The target was a DUF960 family protein from Bacillota, possibly a single domain of it, and the binder was an antibody Fv. All structures and changes in binding described here were computed, and none was measured in the laboratory.

Target sequence: MEYKFNGSRYVTRGISLGIPSALVMYLWGIIEERKKNKGVPMDYLQIFKLKSERKNRKRNLIITLSQEQPPYEEVHIISKFSDITEKIYVIDDIDHVTMLLPEEY

Starting Fv: VH: QVQLVQSGAEVKKPGASVKVSCKASGYTFTDHDMNWVRQATGQGLEWMGGMDPEDGDTGYAQKFQGRVTMTTNTAISTAYMELSSLRSEDTAVYYCVRDGEPIYGIWVHNRLDPWGQGTLVTVSS VL: QSVLTQPPSASGTPGQRVTISCSGSSSNIGRGFVSWYQQLPGTAPKLLIYSNNKRPSGVPDRFSGSKSGTSASLAIGGLQSEDEADYYCAAFDYDEEDSWVFGGGTRLTVL

Backbone model:
């Protein structure tokens, strides 16, 4: 089964209230670029791990996108962003693509 | 139109210092890092350092640590790079260049644009 | 020594397609964006490609970029004599020093 993540996009209350809207848009952009990678099929569950790191006078937000089957991982970095430590799910549910917190699963 | 205009060419003796200015226009000066890149004749591009004009934070390449100082005057949208203890190997064209463009309002290191016109610094005895 | 590796030269004839490679690492190309610059003799570098594959306004669509893993490529289709220039790739490096890094440059000759 190939998951295409083409359905209508939704965010949960936890995402809407807890994640800056600019960052939500950025994460959707990462999903759109991920969809273009035909070499590794997408799992129905895409996992973002967000972790802030201060290095060399700069505050970076480390965004790791991963999936379990097949195993895949990519890393993205934003500079000068507020401290966030979160895990965020994006799920392909055929007609819907939903961004949510793990506790909302 | 976004524009960076640099000060004119300089001729210096070894051991002296040089301070190059870079006046920005056409954008909010404090919204982007300013970087300095040099290029010796017939050579490639060499990053020297960068500065966030909003808070004055700097990062310098290790090669220049202790010899370079990057500052700004935000009231006139101008960046400065001062390089001290000059040697003949410092003869190069020095560029200022703006860093980054937002993606969905998020600032990222995705481009260097625009570049200043360049300032030739010649170090000779 | 440049952090990003480019071939020192490339050549083609008018109308051909030429590619220029850029090899980096997981701390730069692998985690961030690649941009490409054209430098004509005696001038400042000019942005050709940003965010891996996007063209700024005024850059012809015969210039294209791509990124895969820790490598990137600039393609120039329909080669023209005015494309004869030096080409540089760049990326931000998130290793020990947060810094911009460049390729060594590729001199493109149009035969």
């Amino acid at each position: 089964m190939e998951y295409k993540f083409n359905g209508s996009r939704y965010v949960t209350r936890g995402i809407s209230l807890g994640i800056p809207s600019a960052l939500v848009m950025y994460l959707w952009g990462i999903i759109e670029e991920r969809k273009k990678n035909k070499g590794v099929p997408m799992d129905y569950l895409q996992i973002f791990k967000l972790k802030s790191e201060r290095k060399n006078r700069k505050r970076n937000l480390i965004i790791t996108l991963s999936q379990e089957q097949p195993p895949y991982e990519e890393v993205h970095i934003i500079s000068k962003f507020s401290d966030i430590t979160e895990k965020i799910y994006v799920i392909d549910d055929i007609d819907h693509v939903t961004m949510l917190l793990p506790e909302e699963y | 139109q976004v524009q960076l205009v640099q000060s004119g060419a300089e001729v210096k003796k070894p051991g002296a210092s040089v301070k190059v200015s870079c006046k920005a226009s056409g954008y909010t000066f404090t919204d982007h890092d300013m970087n300095w890149v040099r290029q010796a004749t017939g050579q490639g591009l060499e990053w020297m350092g960068g500065m966030d004009p909003e808070d004055g934070d700097t990062g310098y390449a290790q090669k220049f640590q202790g010899r370079v100082t990057m500052t700004t005057n935000t009231a006139i949208s101008t960046a400065y790079m001062e390089l001290s203890s000059l040697r003949s190997e410092d003869t190069a064209v020095y560029y200022c260049v703006r860093d980054g463009e937002p993606i969905y309002g998020i600032w990222v290191h995705n481009r260097l644009d625009p570049w200043g016109q360049g300032t030739l610094v010649t170090v000779s005895s | 020594q440049s952090v990003l590796t480019q071939p020192p030269s490339a050549s083609g004839t008018p109308g051909q397609r030429v590619t220029i490679s850029c090899s980096g690492s997981s701390s730069n190309i692998g985690r961030g964006f690649v941009s490409w610059y054209q430098q004509l003799p005696g001038t400042a570098p000019k942005l050709l490609i940003y965010s891996n594959n996007k063209r700024p306004s005024g850059v012809p669509d015969r210039f294209s970029g791509s990124k895969s893993g820790t490598s990137a490529s600039l393609a120039i289709g329909g080669l023209q004599s005015e494309d004869e220039a030096d080409y540089y790739c760049a990326a931000f490096d998130y290793d020990e020093e947060d810094s911009w890094v460049f390729g060594g440059g590729t001199r493109l000759t149009v035969l």

Residues are numbered sequentially along each chain, without an antibody numbering scheme. The site on the target combined a helical surface (Ala22, Leu23, Met25, Tyr26 and Glu33), strand residues (Lys55, Lys58, Asn60, Ile62 and Val75 to Ser79) and the loop residues Arg57, Lys80 and Phe81. In the starting design, CDR-H3 lay against the helical surface and target residues 78 to 81, heavy-chain Asp33 and Asp52 paired with target lysines, and the light chain met the strands. Each candidate carried one swap and was compared with its parent, the best design up to that point.

## Candidate 1: heavy-chain Tyr104Gly

Heavy-chain Tyr104Gly was predicted to be of little consequence, and the parent was kept. This CDR-H3 tyrosine had rested on target Met25 and Tyr26, whereas glycine only grazed Ala22. Heavy-chain Ile103 and Val108 also lost their hold on target Tyr26. The contacts did not explain why these losses cost so little.

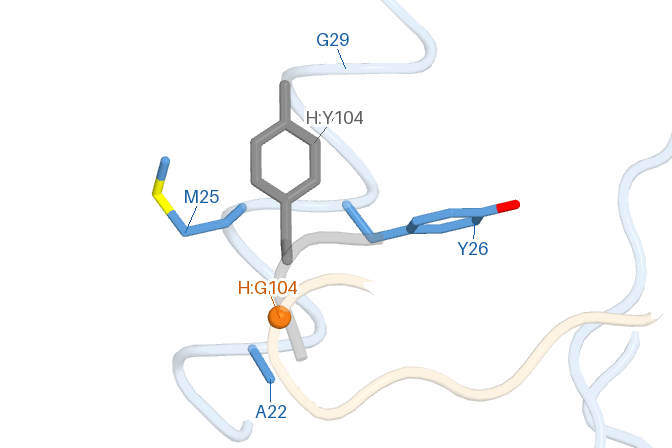
Heavy-chain Tyr104Gly, with the old side chain in gray, the new residue in orange and target Ala22, Met25, Tyr26 and Gly29 in blue. These views use one predicted model apiece and draw its polar contacts as dashes; only those that persist from model to model count as bonds in the text.

## Candidate 2: heavy-chain Trp107Tyr

In this binder, heavy-chain Trp107Tyr boosted predicted binding and was carried forward. Both aromatic residues lay against target Ser79 and Lys80, but with tyrosine this CDR-H3 position also formed a backbone-to-backbone hydrogen bond with Ser79. The smaller ring may have let the main chain settle against the target while still covering the aliphatic part of the lysine.

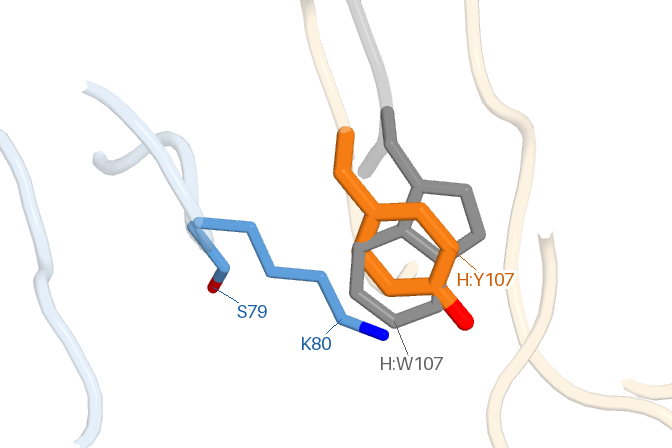
Heavy-chain Trp107Tyr beside target Ser79 and Lys80.

## Candidate 3: heavy-chain Ile106Leu

For heavy-chain Ile106Leu, the model indicated improved binding, and this candidate became the parent. Leucine occupied the same hydrophobic patch as isoleucine, formed by target Ala22, Tyr26, Ile78 and Phe81, and nearby heavy-chain Tyr104 gained a contact with Ala22. Since the two isomers differ in where they branch, the benefit probably came from a better match of shape.

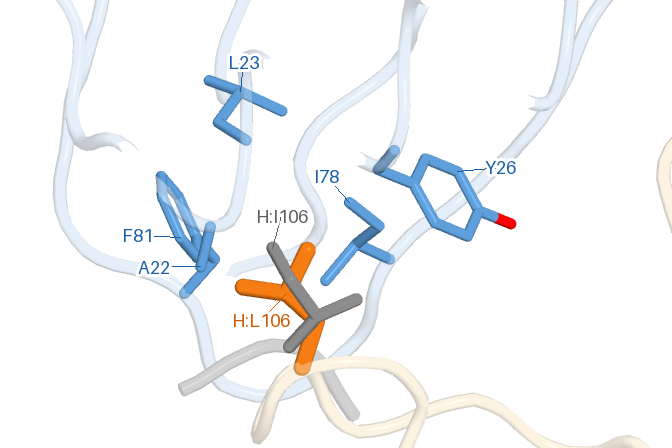
Heavy-chain Ile106Leu among target Ala22, Leu23, Tyr26, Ile78 and Phe81.

## Candidate 4: light-chain Tyr94Gly

Given light-chain Tyr94Gly, the binder was expected to bind far worse, and the swap was dropped. The CDR-L3 tyrosine had covered target Ile77, while glycine made only a glancing contact with Asn60. The salt bridge from light-chain Asp98 to target Lys55 also disappeared.

New salt bridges joined light-chain Arg31 to target Glu53 and light-chain Lys54 to target Glu33, and heavy-chain Leu106 reached target Leu23. These gains apparently could not replace a ring shielding a hydrophobic strand residue.

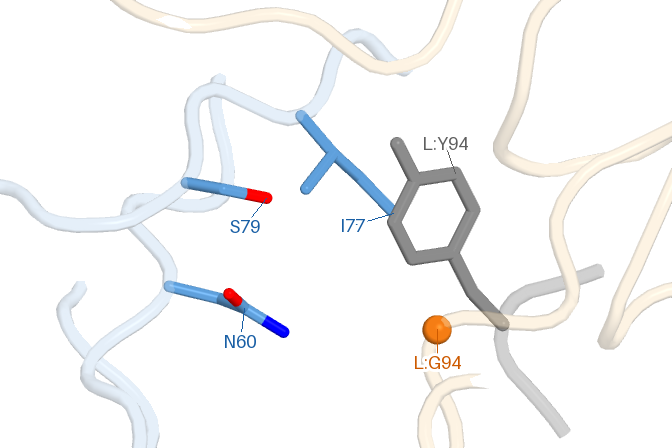
Light-chain Tyr94Gly near target Asn60, Ile77 and Ser79.

## Candidate 5: heavy-chain Tyr107Leu

Relative to the parent, heavy-chain Tyr107Leu greatly weakened the predicted association and was not retained. Leucine preserved the contacts with target Ser79 and Lys80, including the backbone hydrogen bond, and heavy-chain Asp52 gained packing against Lys80. The hydrogen bond was therefore not sufficient. Since both tryptophan and tyrosine had fared better, a flat aromatic face seemed to suit this surface.

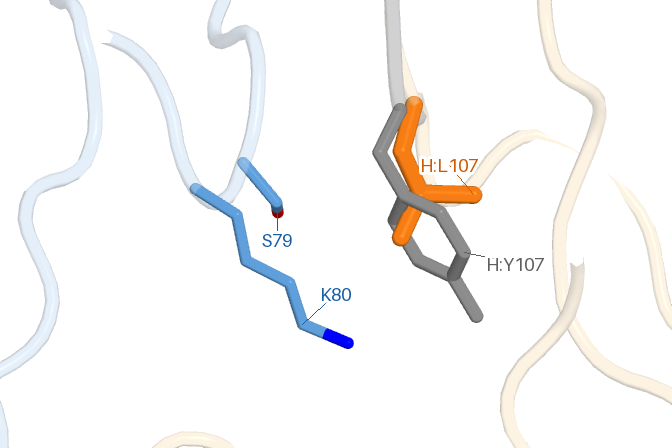
Heavy-chain Tyr107Leu beside target Ser79 and Lys80.

## Candidate 6: heavy-chain Ile103Val

The heavy-chain Ile103Val variant was computed to be detrimental, so the parent stood. Both residues touched target Tyr26 from CDR-H3. Valine keeps the branching of isoleucine but is one carbon shorter, and may have covered less of the aromatic ring.

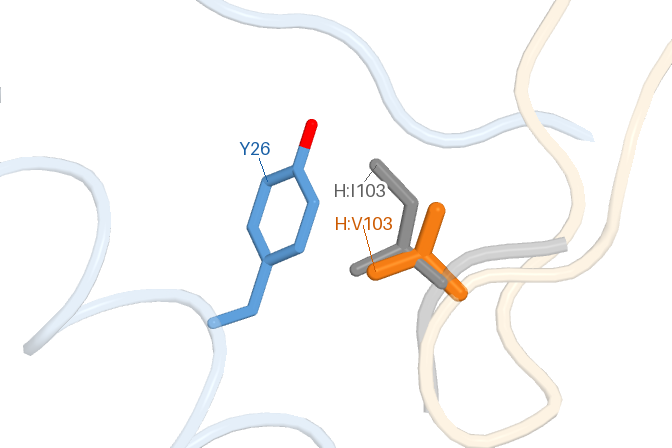
Heavy-chain Ile103Val against target Tyr26.

## Candidate 7: heavy-chain Val108Ala

Heavy-chain Val108Ala sharply reduced predicted binding and was discarded. In the parent, this CDR-H3 valine sat against target Ile78, but alanine made no lasting contact with the target. Heavy-chain Asp57 gained a salt bridge to target Lys58, and light-chain Asn53 a hydrogen bond to target Glu33. Those polar additions did not appear to compensate for the lost hydrophobic packing.

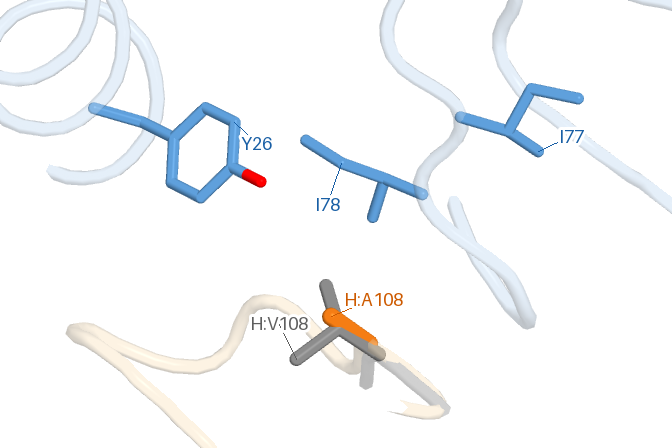
Heavy-chain Val108Ala near target Tyr26, Ile77 and Ile78.

## Candidate 8: heavy-chain Tyr104Phe

The prediction for heavy-chain Tyr104Phe was impaired binding, and the parent remained in place. Tyrosine had touched target Ala22, Met25 and Tyr26, whereas phenylalanine, lacking the hydroxyl, kept Ala22 and Met25 but lost Tyr26. That loss may have contributed, although glycine had been tolerated here in the starting design, which argued against a general need for the contact.

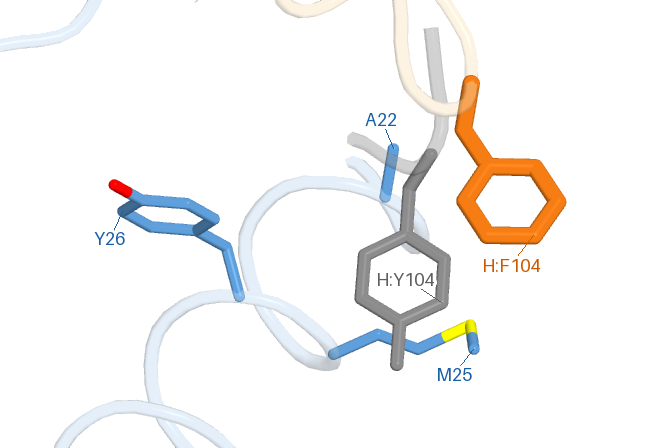
Heavy-chain Tyr104Phe beside target Ala22, Met25 and Tyr26.

## Candidate 9: light-chain Arg31Leu

With light-chain Arg31Leu, the binder was predicted to bind much less well, and the swap was set aside. Leucine contacted target Val75 and Ile77, as the CDR-L1 arginine had, but the salt bridge between light-chain Asp98 and target Lys55 was lost. Hydrophobic neighbours thus did not guarantee that a hydrophobic swap would help. Arginine can pack through its long stem, and its charge may have helped organize the acidic CDR-L3 loop.

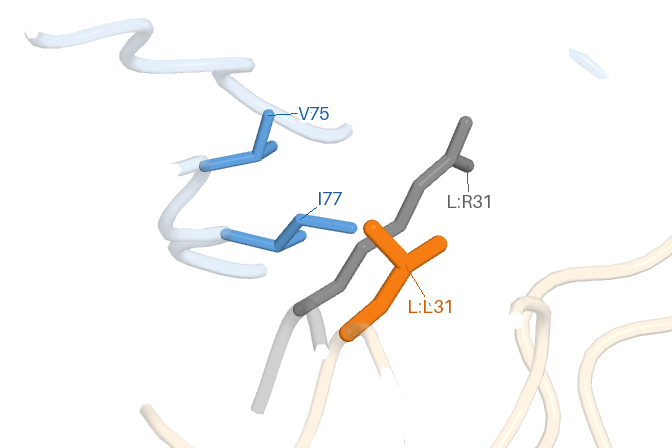
Light-chain Arg31Leu against target Val75 and Ile77.

## Candidate 10: light-chain Tyr94Lys

Compared with the parent, light-chain Tyr94Lys severely weakened the modelled association and was rejected. Lysine still reached target Ile77, and heavy-chain Leu106 gained a contact with target Leu23. Together with the glycine result, this suggested that the position needed the broad surface of a ring. A positive charge may also have been unwelcome near the target's lysines.

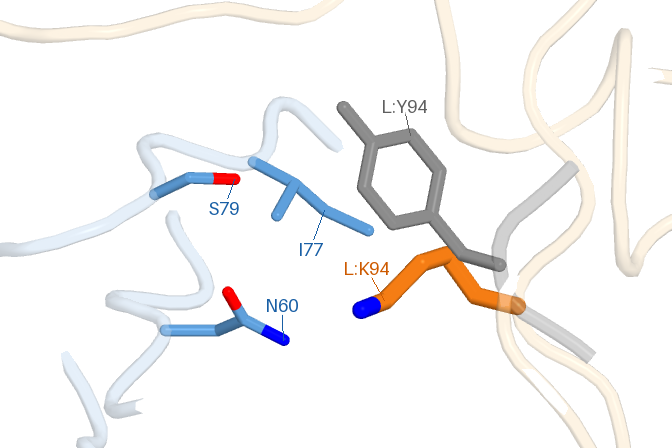
Light-chain Tyr94Lys near target Asn60, Ile77 and Ser79.

## Candidate 11: heavy-chain Pro102Leu

Heavy-chain Pro102Leu was computed to be beneficial, and the candidate became the new parent. Neither residue at this CDR-H3 position made a persistent contact with the target, although heavy-chain Asp57 gained a salt bridge to target Lys58. The effect was presumably indirect. Removing the backbone constraint of proline may have eased the placement of the loop, but the contacts did not establish this.

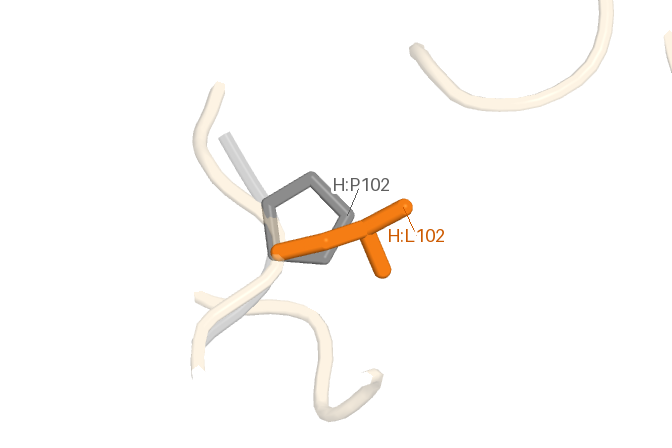
Heavy-chain Pro102Leu, with no target residue near enough to be drawn.

## Candidate 12: heavy-chain Ile103Leu

In the new parent, heavy-chain Ile103Leu reduced predicted binding and was not adopted. Leucine still lay on target Tyr26, so the contacts alone did not account for the decline. The same isomer exchange had helped at heavy-chain position 106, suggesting that the preferred branching depended on local shape.

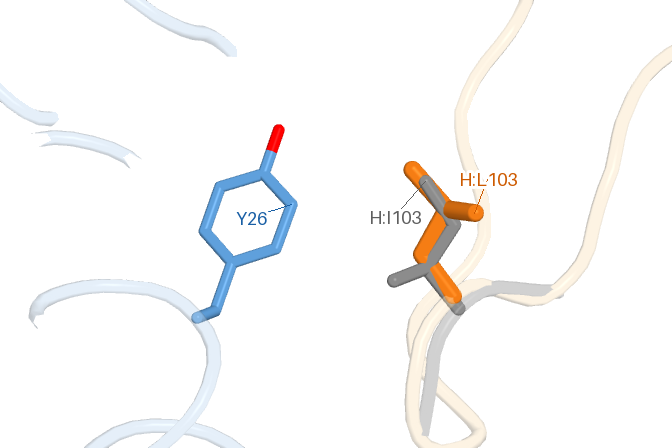
Heavy-chain Ile103Leu against target Tyr26.

## Candidate 13: heavy-chain Ile103Trp

For heavy-chain Ile103Trp, the model indicated greatly impaired binding, and isoleucine was retained. Tryptophan lay on target Met25 instead of Tyr26, and heavy-chain Tyr104 lost its contacts with Ala22 and Tyr26. The bulky indole probably displaced this part of the loop. Smaller, isomeric and larger replacements had now all fallen short, pointing to a close steric fit for isoleucine.

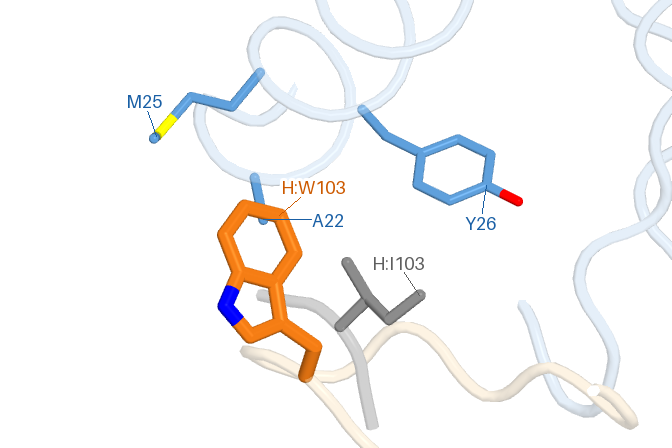
Heavy-chain Ile103Trp near target Ala22, Met25 and Tyr26.

## Candidate 14: heavy-chain Asp57Asn

Given heavy-chain Asp57Asn, the binder was expected to bind much as before, and the parent was kept. The CDR-H2 aspartate had packed against target Arg57 and formed salt bridges with Arg57 and Lys58. Neutral asparagine only brushed these residues and Asn56, while light-chain Asp98 gained packing and a backbone hydrogen bond with target Lys58. Either those contacts compensated or the salt bridges had contributed little, as is common for solvent-exposed pairs.

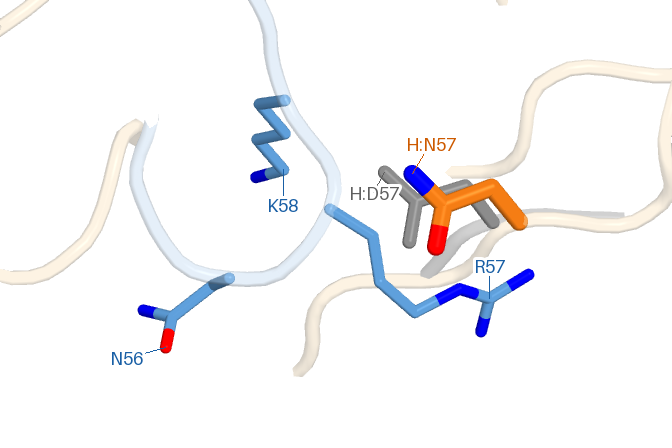
Heavy-chain Asp57Asn near target Asn56, Arg57 and Lys58.

## Candidate 15: heavy-chain Tyr104Phe

Relative to the parent containing Leu102, heavy-chain Tyr104Phe left the predicted association essentially unchanged and was not carried forward. This time phenylalanine kept the contacts with target Ala22, Met25 and Tyr26. The contrast with candidate 8 could reflect a loop altered by Pro102Leu, or variation between predictions. In either case, the hydroxyl was not consistently required.

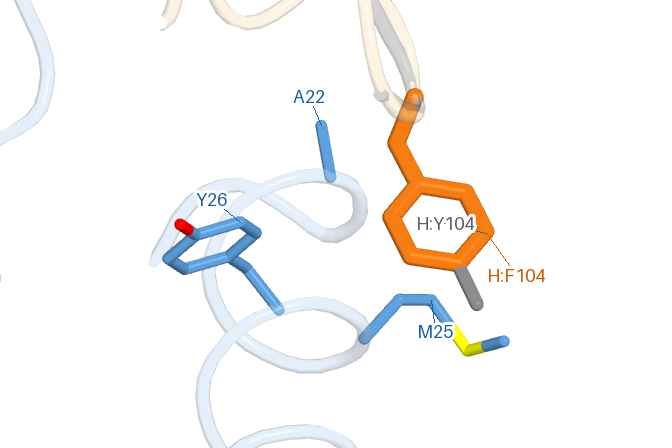
Heavy-chain Tyr104Phe in the Leu102 parent, beside target Ala22, Met25 and Tyr26.

## The resulting design

The best design was candidate 11, which combined heavy-chain Pro102Leu, Ile106Leu and Trp107Tyr, all in CDR-H3. It was predicted to bind far better than the starting Fv, and its interface was modelled with confidence.

Final Fv: VH: QVQLVQSGAEVKKPGASVKVSCKASGYTFTDHDMNWVRQATGQGLEWMGGMDPEDGDTGYAQKFQGRVTMTTNTAISTAYMELSSLRSEDTAVYYCVRDGELIYGLYVHNRLDPWGQGTLVTVSS VL: QSVLTQPPSASGTPGQRVTISCSGSSSNIGRGFVSWYQQLPGTAPKLLIYSNNKRPSGVPDRFSGSKSGTSASLAIGGLQSEDEADYYCAAFDYDEEDSWVFGGGTRLTVL

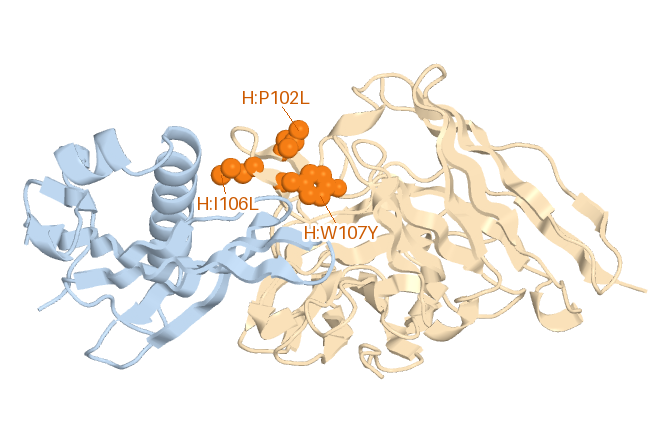
The final complex, with the target in pale blue, the binder in pale orange and the side chains that differ from the start as orange spheres.

The predictions favored closely fitted hydrophobic residues in CDR-H3: heavy-chain Ile103 on target Tyr26, Leu106 in the patch formed by Ala22, Leu23, Tyr26, Ile78 and Phe81, and Val108 against Ile78. They also favored tyrosine at heavy-chain 107, over target Ser79 and Lys80, and leucine over proline at 102. On the strands, light-chain Tyr94 was preferred against target Ile77, and Arg31 against Val75 and Ile77.

Heavy-chain positions 57 and 104 appeared more tolerant, although at 104 this varied with the parent. The salt bridges from heavy-chain Asp33 and Asp52 to target Lys80 were present in the final design but were never tested by a swap. The changes to avoid, according to the predictions, were replacing the rings at heavy-chain 107 and light-chain 94 with non-aromatic residues, shrinking heavy-chain Val108, changing the size or branching of heavy-chain Ile103, and exchanging light-chain Arg31 for leucine.